A small binder on a protein surface must make up for the water it displaces, by fitting nonpolar groups together and finding partners for the polar groups it buries. Here that problem was posed by a PID domain-containing protein from Caenorhabditis, and the binder was a 65-residue miniprotein. All structures and outcomes were computational predictions, and none was measured in a laboratory.

Target sequence: MSAVYLGVEEIGAEIQCKSSNRSLEEKLIEQIENQQLCGKIKRSSNDPKNEILIEISKFGLKIVHRKSSDVILRVPLLQLVVFTTFNDGYGKTNAIILESSEKRFKCHLVQFATDADASKMCKMVQGCFQEAEEARMLLDNTEPPSPSNPELFHK

Starting binder: DEDEFFELMLEILESLAEMIEAGRKRGRKVQIFVSPPFLDIVSYYFKGKRDEEEVEKFFERFRRR

Predicted complex (target, then binder):
């Protein structure tokens, strides 16, 4: 699926609203908008170097450069926290890809070329997630991976 | 530590659920898809820590997308 890569921000434990004058979603959106204001994350781009293809499969989410086909990002389904889309208020549809790795969260921002492309991507994501859910149900009597695996969740 | 990492994951999921419920407030269309293998790990962790029925009720809202 064709899109434009706008940027990435690493999210740490400070995203938690300990002082809690705002919900966490308000802080996430605010952080993205602040990164756009300071130039770290783009609002849009016409630069061909930022043109990408987004793919989703049973192996996870993959992003490649459109021209070179070099892989920019590969997120296994286990590490894919969310895929969420929202309108940017200027007629474009953006997506946030939140991944979890090594006790860190990275928030990638992409923008679809058309709303039809965004809708198609959402259907592909929904289909892949529904298949993963159905596979889990067939293995319902098996225990999921232990959260006490020390190599994965080391302090 | 492990507990802090999972509590952060839960807070992120709670925030996304609130975004879904609030999603049309400014005329914005918001869709959220949460990965089922990720949900399985987090829900299993919390079933060992909290009331199992409450954990299942919370995580079920993400599994019907």
């Amino acid at each position: 699926m064709s899109a434009v890569y706008l940027g990435v921000e690493e999210i740490g434990a400070e995203i938690q609203c300990k002082s809690s004058n705002r919900s966490l979603e308000e802080k996430l959106i605010e952080q993205i908008e602040n990164q756009q204001l300071c130039g770290k994350i783009k609002r849009s781009s016409n630069d061909p170097k930022n043109e990408i293809l987004i793919e989703i499969s049973k192996f996870g989410l993959k992003i490649v450069h459109r021209k070179s086909s070099d892989v920019i990002l590969r997120v296994p389904l286990l590490q894919l926290v969310v895929f969420t889309t929202f309108n940017d208020g200027y007629g474009k549809t953006n997506a946030i890809i939140l991944e979890s790795s090594e006790k860190r969260f990275k928030c990638h921002l992409v923008q679809f070329a058309t709303d039809a492309d965004a809708s198609k991507m959402c259907k592909m994501v929904q289909g892949c997630f529904q298949e993963a859910e159905e596979a889990r149900m067939l293995l319902d009597n098996t225990e999921p991976p232990s959260p006490s695996n020390p190599e994965l969740f080391h302090k | 530590d492990e507990d802090e990492f999972f509590e952060l994951m839960l807070e992120i999921l709670e925030s996304l659920a609130e975004m879904i419920e609030a999603g049309r407030k400014r005329g914005r269309k918001v869709q959220i898809f949460v990965s089922p293998p990720f949900l399985d790990i987090v829900s299993y962790y919390f079933k060992g820590k909290r009331d199992e029925e409450e954990v299942e009720k919370f995580f079920e809202r993400f599994r019907r997308r």

Each mutant was made from, and compared with, the best design up to that point, called the parent. All substitutions were in the binder.

## Mutant 1: position 31

The Q31->N mutant was predicted to bind better and became the parent. The starting design had no reliable placement on the target, whereas N31, in the binder's strand, paired backbones with target T85 and made further hydrogen bonds to T85 and S119. The shorter amide may have suited this polar spot.

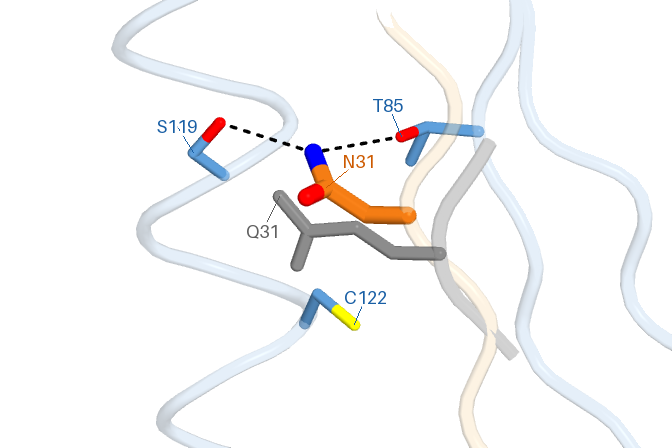
Q31->N near target T85, S119 and C122, with the old side chain gray, the new one orange and target residues blue. These views use one predicted model apiece and draw its polar contacts as dashes; only those that persist from model to model count as bonds in the text.

## Mutant 2: positions 28, 29 and 33

With R28->L/K29->P/F33->V, computed binding went up, and all three were kept. In the binder's loop, L28 rested against target N87, where arginine had found no steady partner, while P29 gave up lysine's salt bridge to target D115. In the strand, V33 retained the backbone bond to target F83 and the packing against V125, Q126 and F129, but exchanged packing on F83 for C122. Valine favors strands, which may have helped, although no substitution was tested alone.

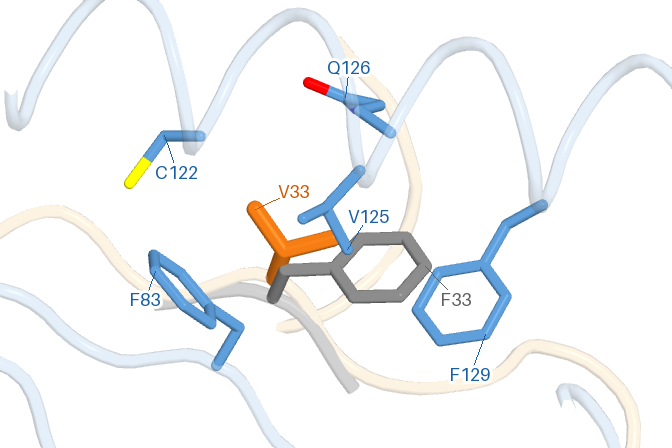
F33->V among target F83, C122, V125, Q126 and F129.

## Mutant 3: position 44

Y44->D sent computed binding sharply down and was discarded. In the binder's second helix, Y44 had lain against target P145 and P147, a common pairing of aromatic and proline rings. With a small, charged aspartate there, the binder could no longer be placed reliably.

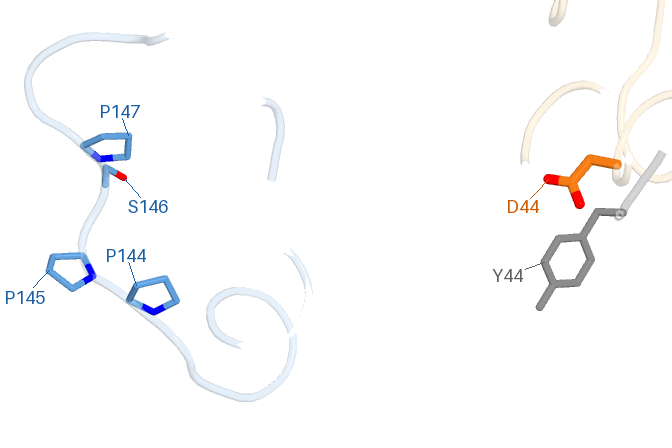
Y44->D beside target P144, P145, S146 and P147.

## Mutant 4: positions 8, 32 and 34

The L8->A/I32->F/V34->T mutant was predicted to bind far worse. In the parent, L8 of the first helix met target I11 and F105, while strand residues I32 and V34 met target T84 and V82, respectively. Shrinking the first, enlarging the second or making the third polar could each have cost the mutant its defined binding mode.

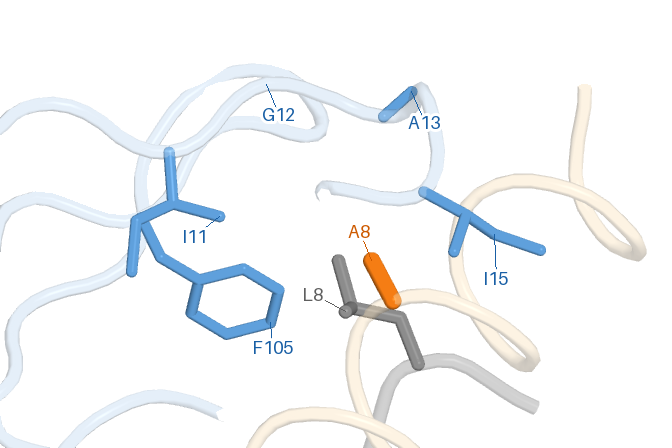
L8->A near target I11, G12, A13, I15 and F105.

## Mutant 5: positions 9 and 44

For M9->A/Y44->D, computed binding fell steeply, and no convincing complex emerged. Binder M9 had touched target F105, and Y44 the two target prolines. Since Y44->D alone had caused a similar fall, the result said little about alanine at position 9.

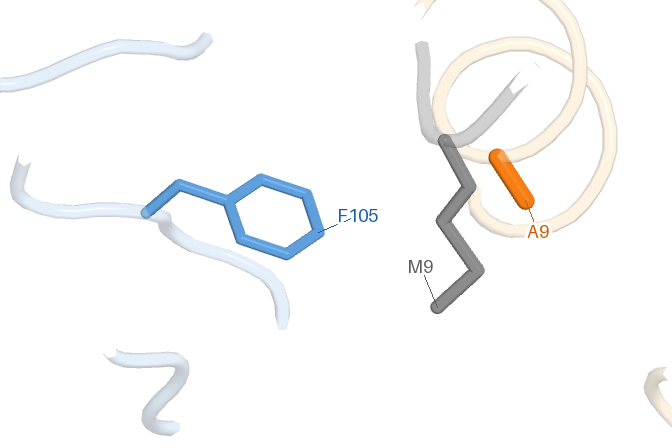
M9->A near target F105, with the mutant laid onto the parent's pose.

## Mutant 6: positions 8, 37 and 38

L8->Y/P37->L/F38->P gave a design predicted to bind much worse, with no settled position on the target. Binder L8 and F38 had both contacted target F105, F38 also meeting V81, and binder P37 had met target F153. Removing an aromatic ring and shifting a proline may have disturbed the start of the second helix, but the three effects could not be separated.

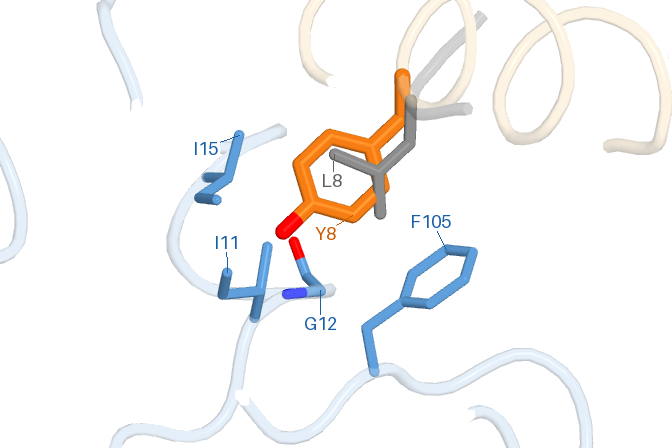
L8->Y near target I11, G12, I15 and F105, with the mutant laid onto the parent's pose.

## Mutant 7: position 41

I41->V left computed binding about the same, so the parent stayed. The shorter side chain in the second helix still reached target F153 but lost P145, and binder S15 and E18 lost their contacts with target K27. These interactions appeared dispensable here.

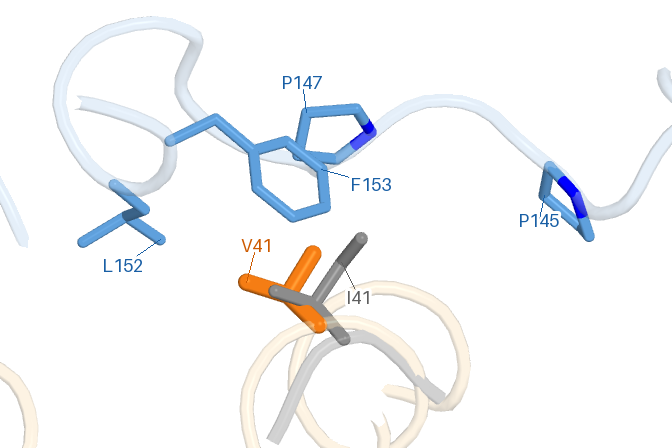
I41->V beside target P145, P147, L152 and F153.

## Mutant 8: position 4

The E4->H mutant was predicted to bind about as well as the parent and was not kept. Neither side chain, early in the first helix, held a steady contact with the target. A new contact between binder F38 and target F153 brought no evident benefit.

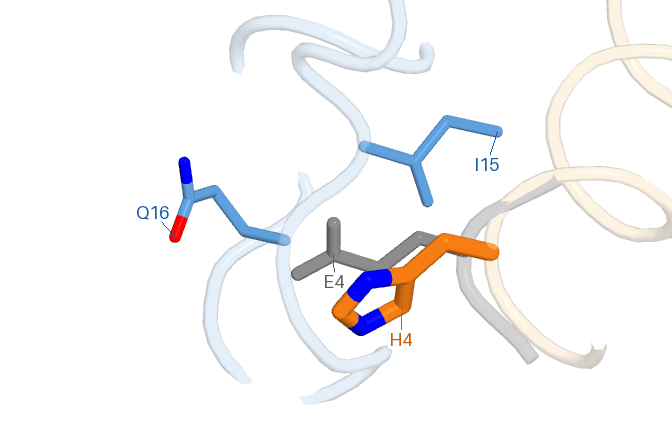
E4->H with target I15 and Q16.

## Mutant 9: positions 8 and 65

Computed binding held level with L8->F/R65->K, and the parent was retained. Binder F8 kept leucine's contacts with target I11 and F105 and added G12, A13 and I15. At the binder's C terminus, K65 lost arginine's glancing contact with target Q126. Position 8 evidently had room for a larger nonpolar group, although the pair gave no net gain.

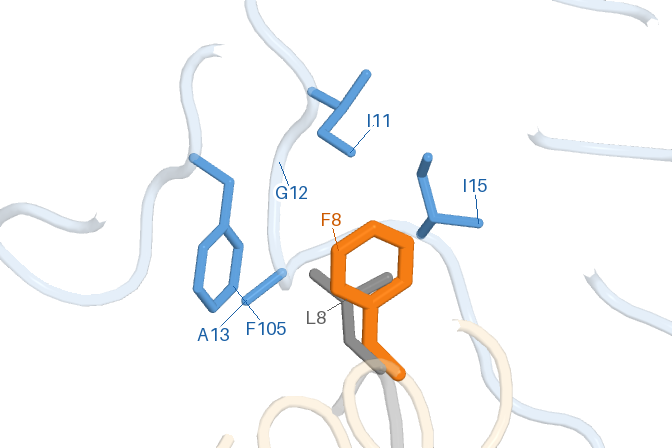
L8->F against target I11, G12, A13, I15 and F105.

## Mutant 10: position 40

D40->Q lowered computed binding and was dropped. In the second helix, D40 had packed against target P145 while lying close to the like charge of target E133. Glutamine removed that repulsion, which should ordinarily help, but only grazed E133 and lost P145. The lost packing may have mattered, though the contacts did not settle the question.

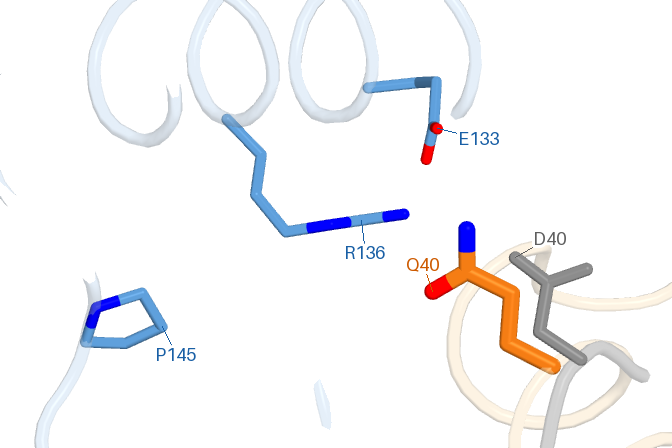
D40->Q near target E133, R136 and P145.

## Mutant 11: positions 18, 31 and 65

The E18->Q/N31->L/R65->Y mutant was predicted to bind worse. Binder Q18 lost glutamate's salt bridge to target K27 and lay against E25 instead. Binder L31 preserved the backbone pairing with target T85 but could not supply asparagine's side-chain hydrogen bond, and binder L28 lost target N87. Like the arginine before it, Y65 only brushed target Q126. Either lost polar interaction could have contributed.

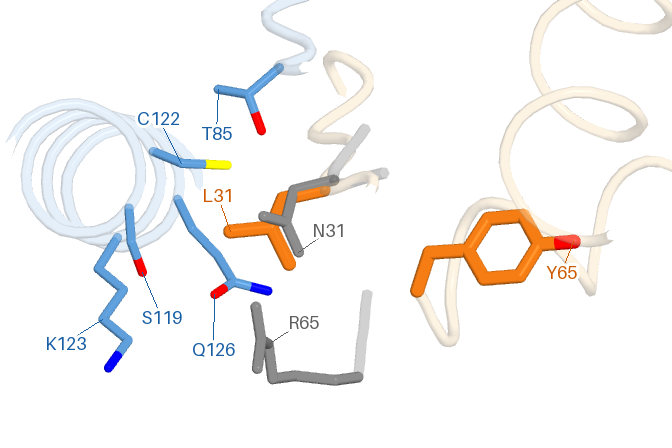
N31->L/R65->Y with target T85, S119, C122, K123 and Q126.

## Mutant 12: position 38

With F38->Y, computed binding dropped sharply. F38, in the second helix, had nestled against target V81 and F105, and one added hydroxyl left the binder without a dependable placement. This nonpolar site probably lacked either room or a hydrogen-bond partner for the group.

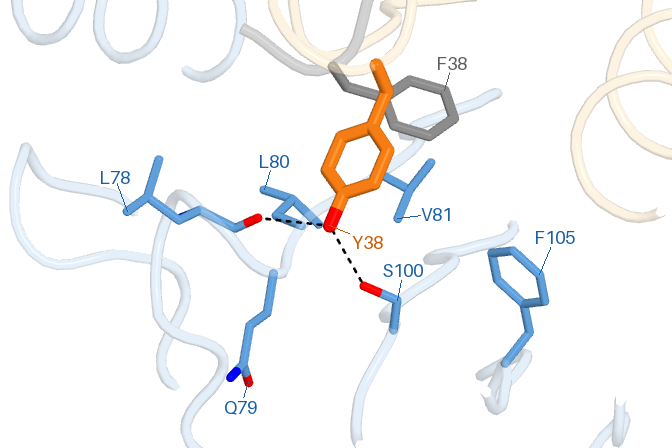
F38->Y among target L78, L80, V81, S100 and F105.

## Mutant 13: position 20

I20->L raised computed binding and was carried forward. Neither residue made steady contact with the target, so the contacts did not explain the gain. Leucine generally suits helices better than isoleucine and may have steadied the binder's first helix.

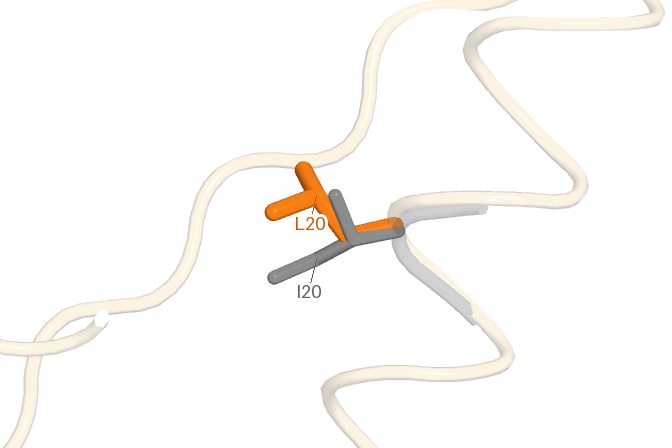
I20->L, with no target residue close enough to be drawn.

## Mutant 14: position 7

E7->I made no appreciable difference to computed binding and was not adopted. This first-helix position had no lasting partner on the target, whether charged or nonpolar.

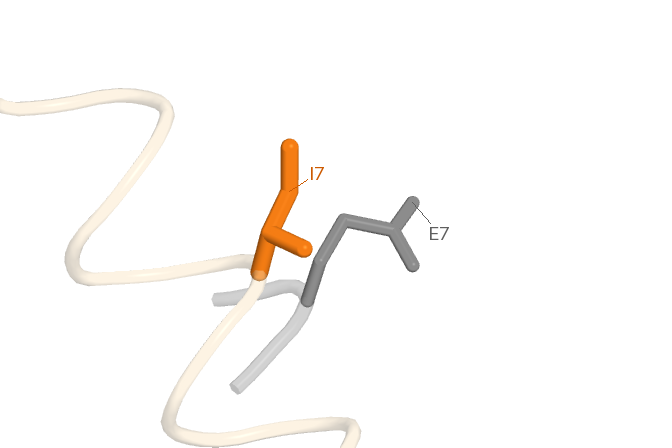
E7->I, with no target residue near enough to be shown.

## Mutant 15: positions 4, 16 and 35

The E4->K/L16->H/S35->L mutant was predicted to bind far worse and yielded no well-defined complex. Binder E4 had only skimmed target A13, but L16 had packed against target V82 and T84. Binder S35, just beyond the strand, had paired backbones with target V81 and touched F129. A polar ring at position 16 or added bulk at 35 therefore seemed the likelier cause, though neither was isolated.

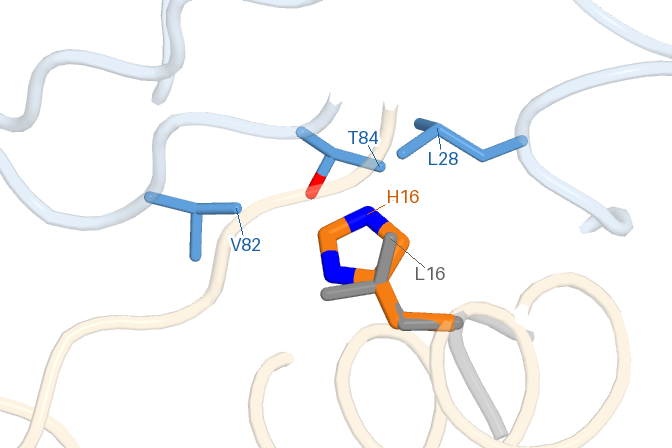
L16->H near target L28, V82 and T84, with the mutant laid onto the parent's pose.

## Mutant 16: positions 9 and 18

Computed binding went up with M9->A/E18->D, which became the parent. In the first helix, A9 kept methionine's contact with target F105 but lost V81, and D18 gave up the salt bridge to target K27, barely reaching E25. Elsewhere, binder P37 gained packing against target L78. The smaller side chains may have let the binder seat differently, but neither could be credited alone.

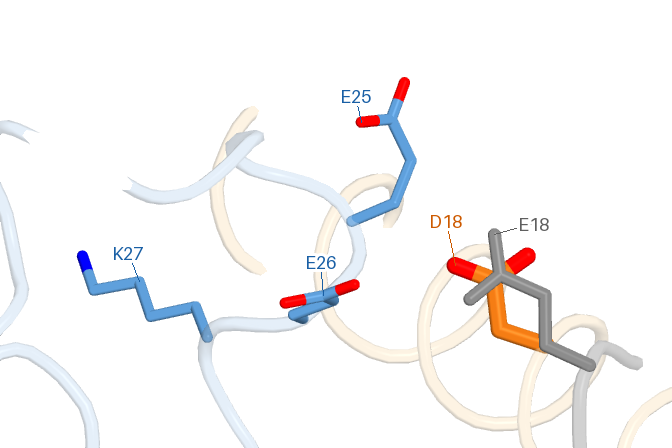
E18->D beside target E25, E26 and K27.

## Mutant 17: position 44

The Y44->E mutant was predicted to bind much worse and was discarded. It had no reliable placement, even though Y44 made no steady target contact in this parent. Lost proline packing therefore could not explain both acidic substitutions. Tyrosine may have supported the binder's own fold, or negative charge may have been unfavorable here.

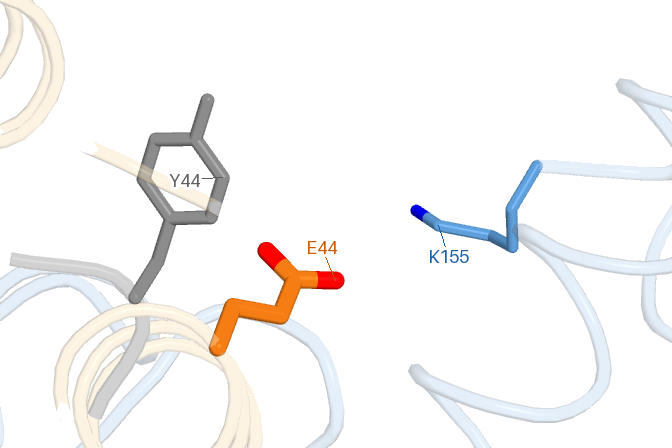
Y44->E with target K155.

## The final design and its interface

The best design was mutant 16, which was predicted to bind far better than the start and formed a confidently modelled interface. It carried M9->A/E18->D/I20->L/R28->L/K29->P/Q31->N/F33->V.

Final binder: DEDEFFELALEILESLADMLEAGRKRGLPVNIVVSPPFLDIVSYYFKGKRDEEEVEKFFERFRRR

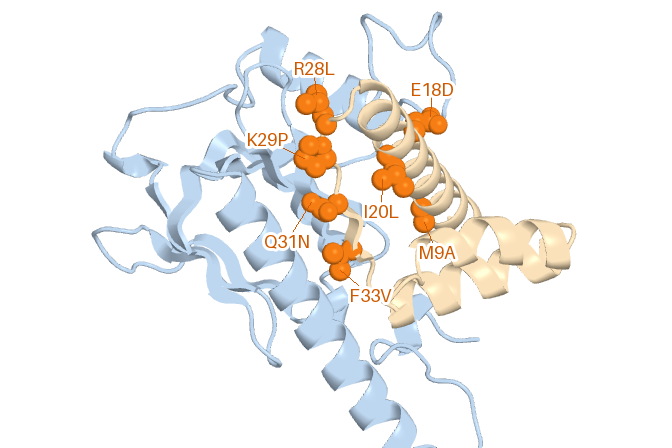
The final complex, with the target pale blue, the binder pale orange and side chains that differ from the start as orange spheres.

The predictions favored a binder that paired with the target's strand, through backbone hydrogen bonds from binder N31, V33 and S35 to target T85, F83 and V81. A short amide suited position 31. Valine at 33, adopted together with L28 and P29, fitted against target C122, V125, Q126 and F129, while binder V34 and L16 covered target V82.

They also favored nonpolar side chains around target F105, supplied by binder F5, L8, A9, I12 and F38. Position 8 accepted leucine or phenylalanine, and position 9 could be small, but position 38 strongly preferred phenylalanine to tyrosine. Leucine at 20, aspartate at 40 and tyrosine at 44 were preferred to the alternatives tried, for reasons the final contacts did not reveal, whereas the salt bridge from position 18 was expendable.

The clearest changes to avoid, by these predictions, were a hydroxyl on the ring at 38 and an acidic residue at 44. Added polarity at 16 or 34, added bulk at 32 or 35 and leucine at 31 were also suspect, although each was seen only alongside other substitutions.